# Designing a minibinder for bacterial S-adenosylmethionine decarboxylase

Target sequence: MVEAHGCAAASLADLARLEALFARLIEEMRLCAIAPVQWHQFPVTGGVTGLALLAESHLACHTFPEFGTLCLNLFCCRPRPVWDFETALRWGFGARRVSIRTVERPYA

Starting binder: GTRTLKLASSPESLQKEESKGFAALMDGDDPISGAAFTLKKVDGKPTVTVSLNADSDITEEEIKEAFAELGVTDPKVTITVKN

All structures and binding effects here are computed predictions, and none was measured in an experiment.

## The loop at position 8 and the binder's strands

Are the binder mutations A8D, T47V and N53F, taken together, affinity-enhancing, affinity-reducing or affinity-neutral? They are predicted to be affinity-reducing, so the starting design stays. Binder D8 gains a salt bridge to target R24, and position 47 has no lasting target contact. On strand 4, F53 trades asparagine's hydrogen bonds to target S11 and R17 for packing, a possible cause that this candidate cannot isolate.

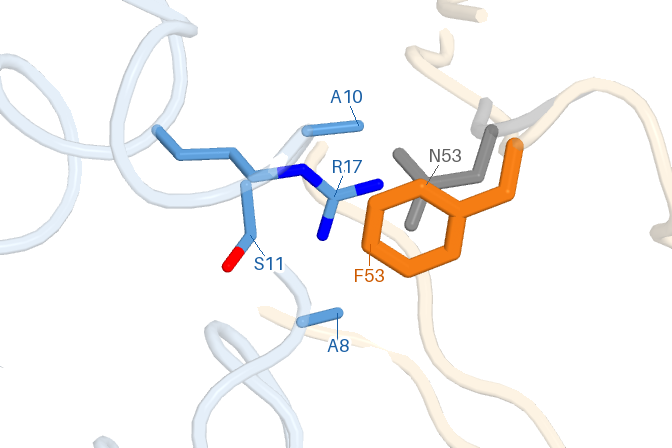
N53F beside target A8, A10, S11 and R17, with the old side chain gray, the new one orange and target residues blue. Only one of the repeated predictions is pictured each time, with dashes for its possible hydrogen bonds; only those that persist from model to model count as bonds in the text.

Does A8D with E17K affect how the binder binds? It seems to: predicted binding improves, and this becomes the best design so far. Binder D8 keeps alanine's contact with target W91 and adds a salt bridge and a backbone hydrogen bond to target R24. That charge pairing is the likelier explanation, since binder position 17 stays off the interface, although E17K may contribute.

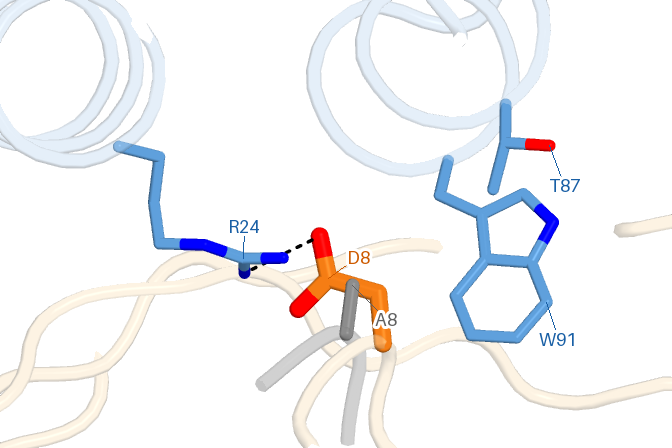
A8D with target R24, T87 and W91.

True or false: would D8F, G34S and A36L boost affinity? False; predicted affinity goes down. Binder F8 lies against target W83, T87, A88 and W91 but gives up the salt bridge to R24. On strand 3, S34 hydrogen-bonds to target R17 and the W91 backbone, while L36 adds contact with target A16. The lost charge pair may matter, but any of these mutations could be responsible.

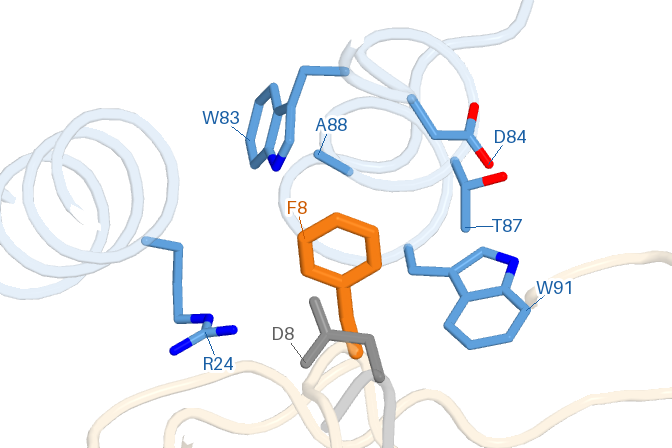
D8F with target R24, W83, D84, T87, A88 and W91.

Would T73K make the binder better? Probably not; its predicted binding looks about the same, and the mutation is not kept. Neither threonine nor lysine in this binder loop holds a contact with the target, so the new charge has no evident partner.

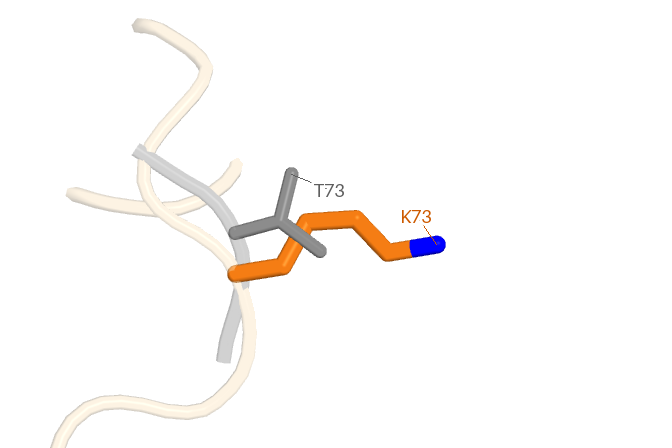
T73K, with no target residue near enough to draw.

Does the candidate with L52W and N53Y hold the target more tightly? Seemingly not; its predicted grip loosens greatly. Binder position 52 only grazes target R17 before and after. Y53 spreads over target A8, S11, R17, G92 and G94 but loses the hydrogen bonds to S11 and R17. A ring may suit this polar site poorly, though the bulk of W52 could also hurt.

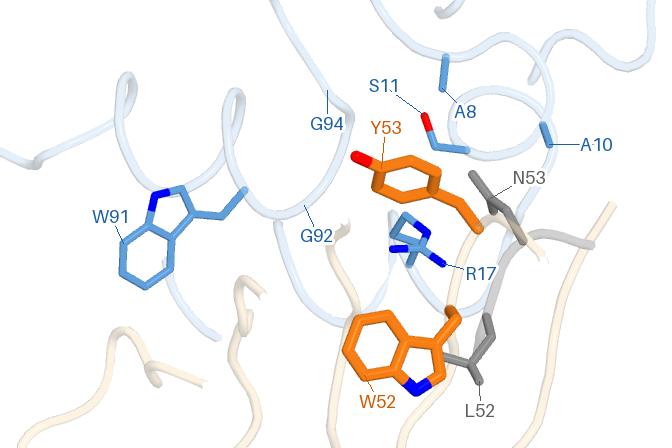
N53Y and L52W near target A8, A10, S11, R17, W91, G92 and G94.

## The surface around target W91 and R17

Is the candidate with F22Y and M26R a poorer binder than the best design so far? Yes, it is predicted to be far poorer. Binder F22 on strand 2 had nestled among target R17, A20, L21, A88, G92 and F93, while M26 touched W91. The candidate cannot be placed reliably on the target, so its contacts are unknown. A hydroxyl or a charge may be unwelcome on this largely nonpolar surface.

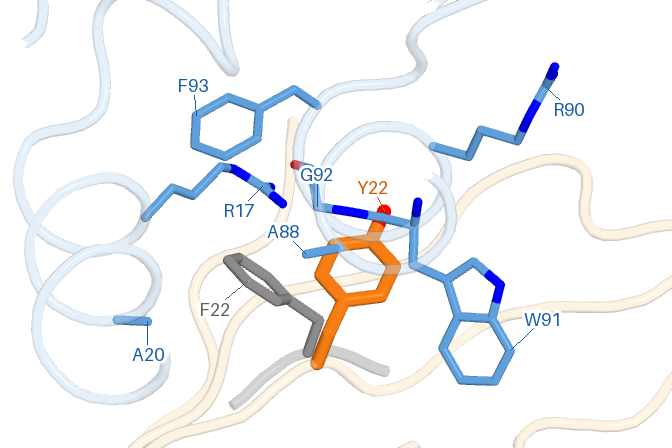
F22Y laid onto the earlier design's pose, near target R17, A20, A88, R90, W91, G92 and F93.

Is P31I affinity-enhancing, affinity-reducing or affinity-neutral? It is predicted to be affinity-enhancing and is carried forward. Binder P31 touched target R90 and W91, whereas I31 touches just R90 in this model, and other contacts with target W91 and R17 also lapse. The contacts do not explain the gain. Isoleucine generally suits a strand better than proline, so strand 3 may be steadier.

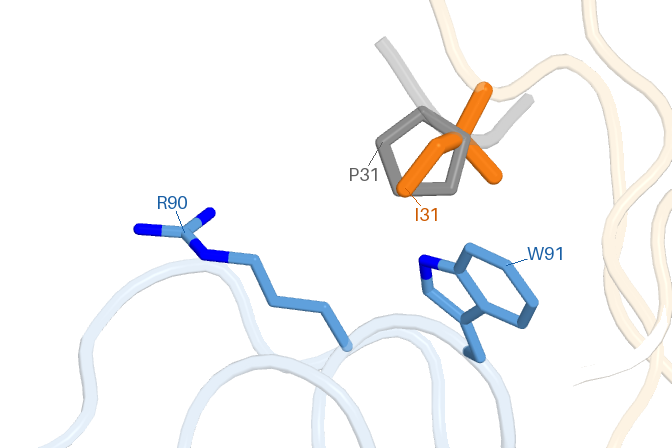
P31I beside target R90 and W91.

Does G34S on its own affect binding? It seems to: predicted binding weakens. Binder G34 only brushed target R17 and W91, while serine hydrogen-bonds to R17 and the W91 backbone. Meanwhile, binder F22 loses contact with target A88 and F93. Even a small side chain here may shift the neighboring packing at a cost the new bonds cannot repay.

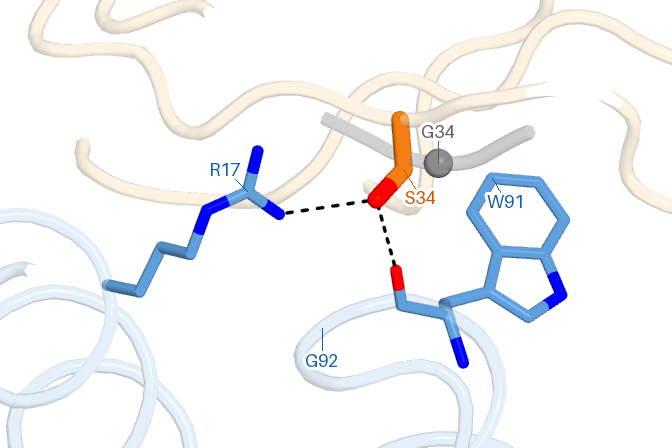
G34S with target R17, W91 and G92.

True or false: would N53F alone boost affinity? False; computed affinity falls. Binder F53 rests against target A8, S11 and R17, but cannot make the amide's hydrogen bonds to S11 and R17. With the mutation now isolated, the inference is firmer that packing is a poor substitute for those bonds.

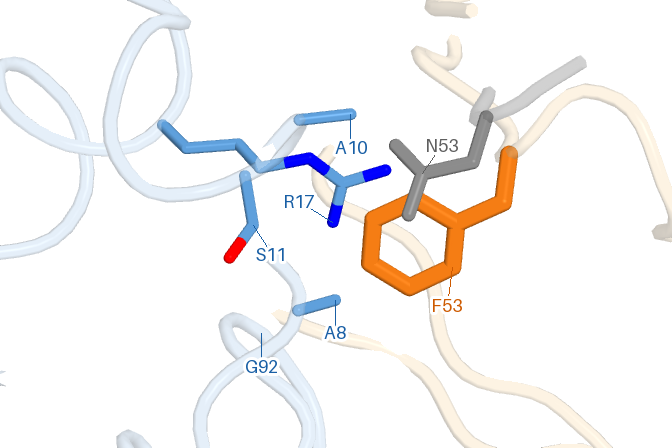
N53F among target A8, A10, S11, R17 and G92.

## The charged patch at target R24, E27 and E28

Would S9R make the binder better? Probably not; the prediction is about level, and the best design so far stands. Binder S9 hardly reached target R24, whereas arginine forms salt bridges with target E27 and E28. It also lies against the like-charged R24, and binder D8 loses its backbone hydrogen bond to that residue, so gains and costs may cancel.

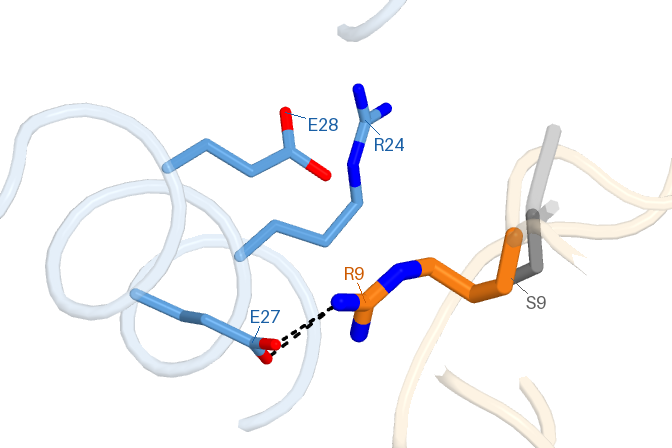
S9R with target R24, E27 and E28.

Does the candidate with S9R, L52K and E62M hold on more tightly? Seemingly yes; predicted binding improves, and all three mutations are kept. Binder R9 makes the same contacts as before, K52 only skims target R17, and M62 in helix 2 has no lasting target contact. Since S9R alone was neutral, the gain seems to need one or both of the others, for reasons their contacts do not reveal.

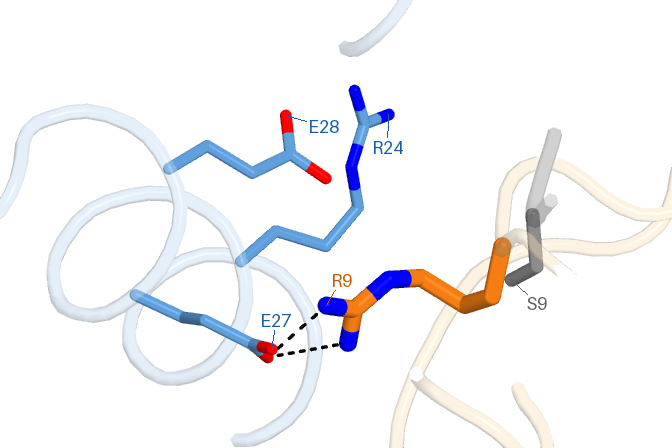
S9R beside target R24, E27 and E28.

Is the R9F candidate a poorer binder than the best design so far? Yes, a far poorer one in the prediction. Binder F9 loses the salt bridges to target E27 and E28 and scarcely meets R24, while binder N53 loses its hydrogen bond to target S11. Serine did about as well as arginine earlier, so the damage may also reflect a bulky nonpolar ring in charged surroundings.

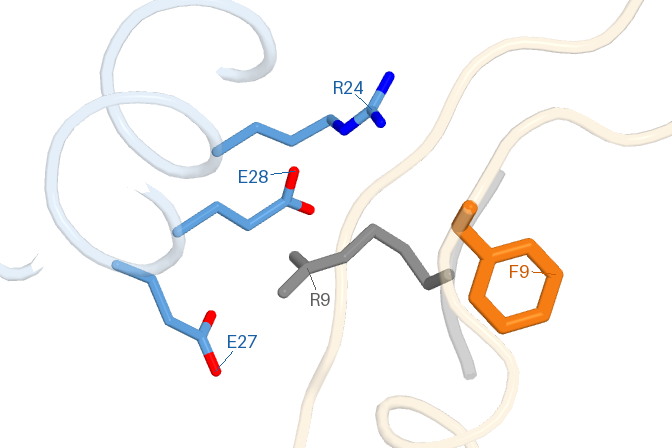
R9F near target R24, E27 and E28.

Are R9H and G34W together affinity-enhancing, affinity-reducing or affinity-neutral? They are predicted to be strongly affinity-reducing. Binder R9 had paired with target E27 and E28, and G34 made a backbone hydrogen bond to target R17, but the candidate yields no trustworthy bound structure. Histidine is shorter and mostly uncharged, and tryptophan may crowd a site where even serine hurt; their effects cannot be separated.

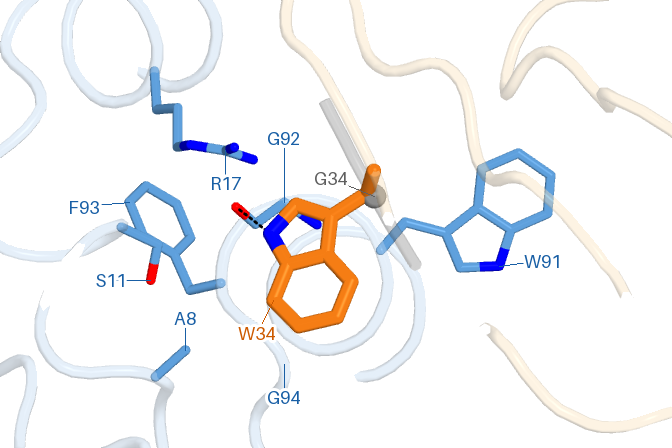
G34W among target A8, S11, R17, W91, G92, F93 and G94.

## Target S11, D14 and R17, and the contacts with W91

Does N53T affect binding? It seems to: predicted binding weakens sharply. Binder N53 hydrogen-bonded to target S11 and R17, while threonine makes only glancing contact with target A10 and R17. Polarity alone appears insufficient, and the site probably needs asparagine's reach and amide geometry.

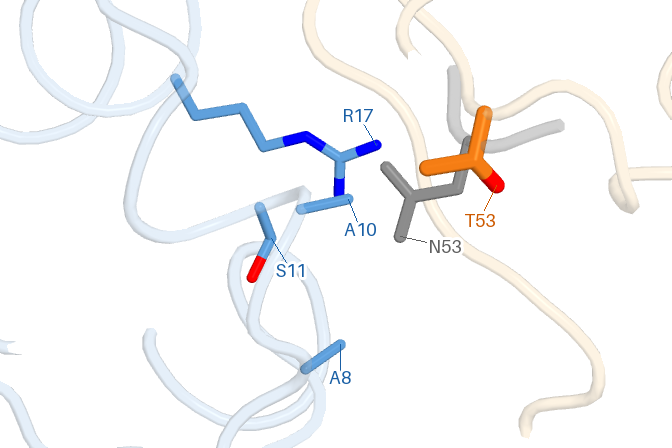
N53T with target A8, A10, S11 and R17.

True or false: would K6V, A24M and N53E boost affinity? False; predicted affinity drops steeply. Binder positions 6 and 24, on strands 1 and 2, still touch target W91. E53 replaces asparagine's hydrogen bonds with a salt bridge to target R17, but brings its negative charge near target D14. That exchange is a plausible cause, though the other mutations may share the blame.

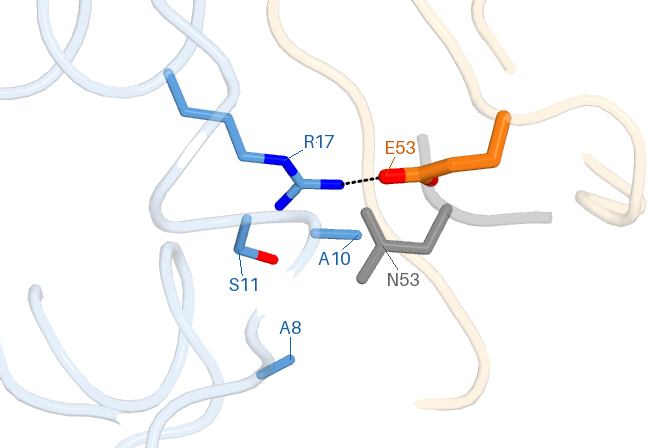
N53E near target A8, A10, S11 and R17.

Would K6H, D8E and K52A make the binder better? Probably not; it looks much worse in the prediction. Binder H6 still touches target W91, E8 retains the salt bridge to target R24, and A52 remains marginal to target R17. Binder N53 loses its hydrogen bond to target S11, but the largely unchanged contacts leave the size of the drop unexplained.

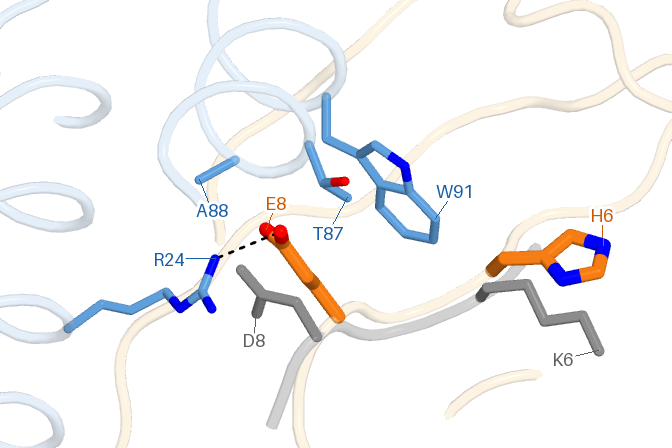
D8E and K6H with target R24, T87, A88 and W91.

Does the candidate with L7M and K82Y hold on more tightly? Seemingly not; its modelled grip is much looser. Binder position 7 stays at the fringe of target W91. On strand 5, Y82 still meets target D14, but without lysine's complementary charge. Hydrogen bonds from binder G34 to target R17 and binder N53 to target S11 also vanish, and neither mutation can be singled out.

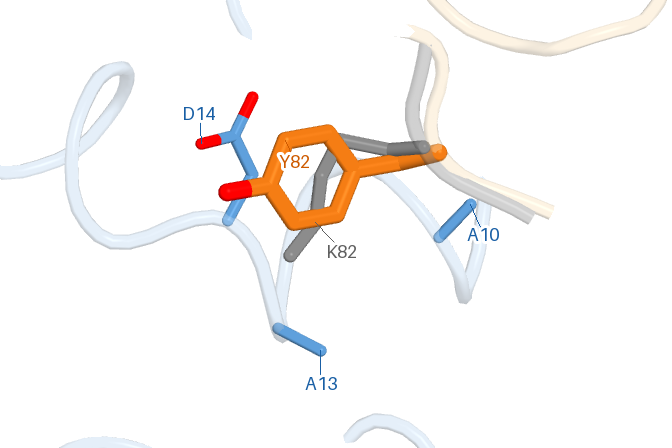
K82Y beside target A10, A13 and D14.

Is the candidate with A23K and K82M a poorer binder than the best design so far? Yes, it is computed to be far poorer. Binder position 23 has little contact with target W91 either way, and M82 touches target D14 as lysine did. Positive charge near that aspartate may be useful, but lysine 82 is never replaced alone, so this remains tentative.

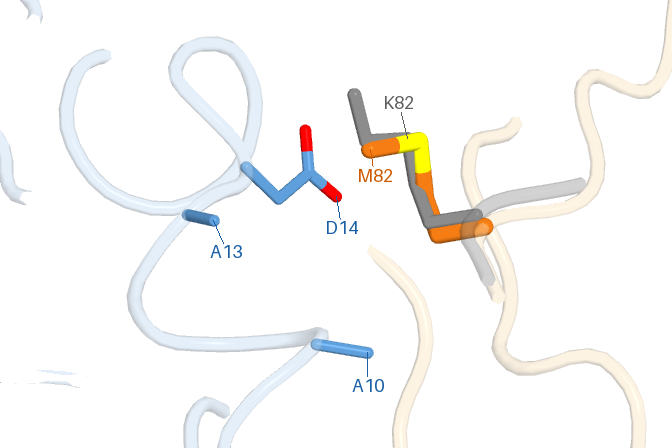
K82M beside target A10, A13 and D14.

## What this target wants from a binder

The best design overall carries A8D, S9R, E17K, P31I, L52K and E62M, and is predicted to bind far better than the start, with a confidently modelled interface.

Final binder: GTRTLKLDRSPESLQKKESKGFAALMDGDDIISGAAFTLKKVDGKPTVTVSKNADSDITEEMIKEAFAELGVTDPKVTITVKN

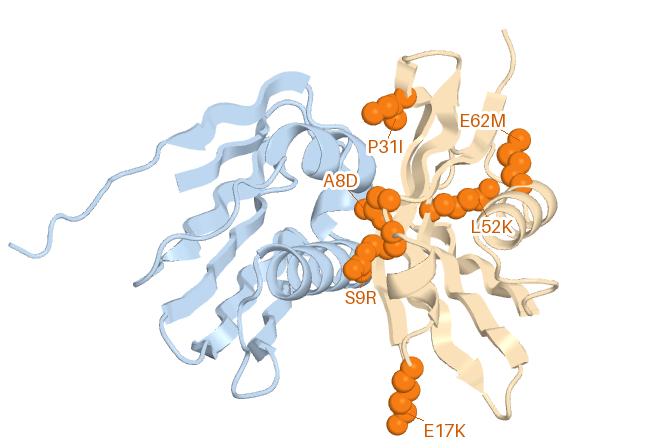
The final complex, with the target pale blue, the binder pale orange and side chains that differ from the start as orange spheres.

The predictions favor a nonpolar center with well-matched polar edges. Binder F22 lies among target A20, L21, A88, W91 and G92, while binder K6, A24 and I31 also contact W91. At the charged patch, the favored binder residues are aspartate at 8 for target R24, and arginine at 9, neutral when introduced alone, for target E27 and E28. Binder K16 also pairs with E27.

On the other side, the predictions favor asparagine at binder position 53 for target S11 and R17, glycine at 34 and, less certainly, lysine at 82 near target D14, which binder S51 hydrogen-bonds. They disfavor proline at 31, phenylalanine at 9, even a small side chain at 34, every replacement tried at 53, and the F22Y and M26R pair. Extra contacts repeatedly fail to improve predicted binding when they displace well-placed ones.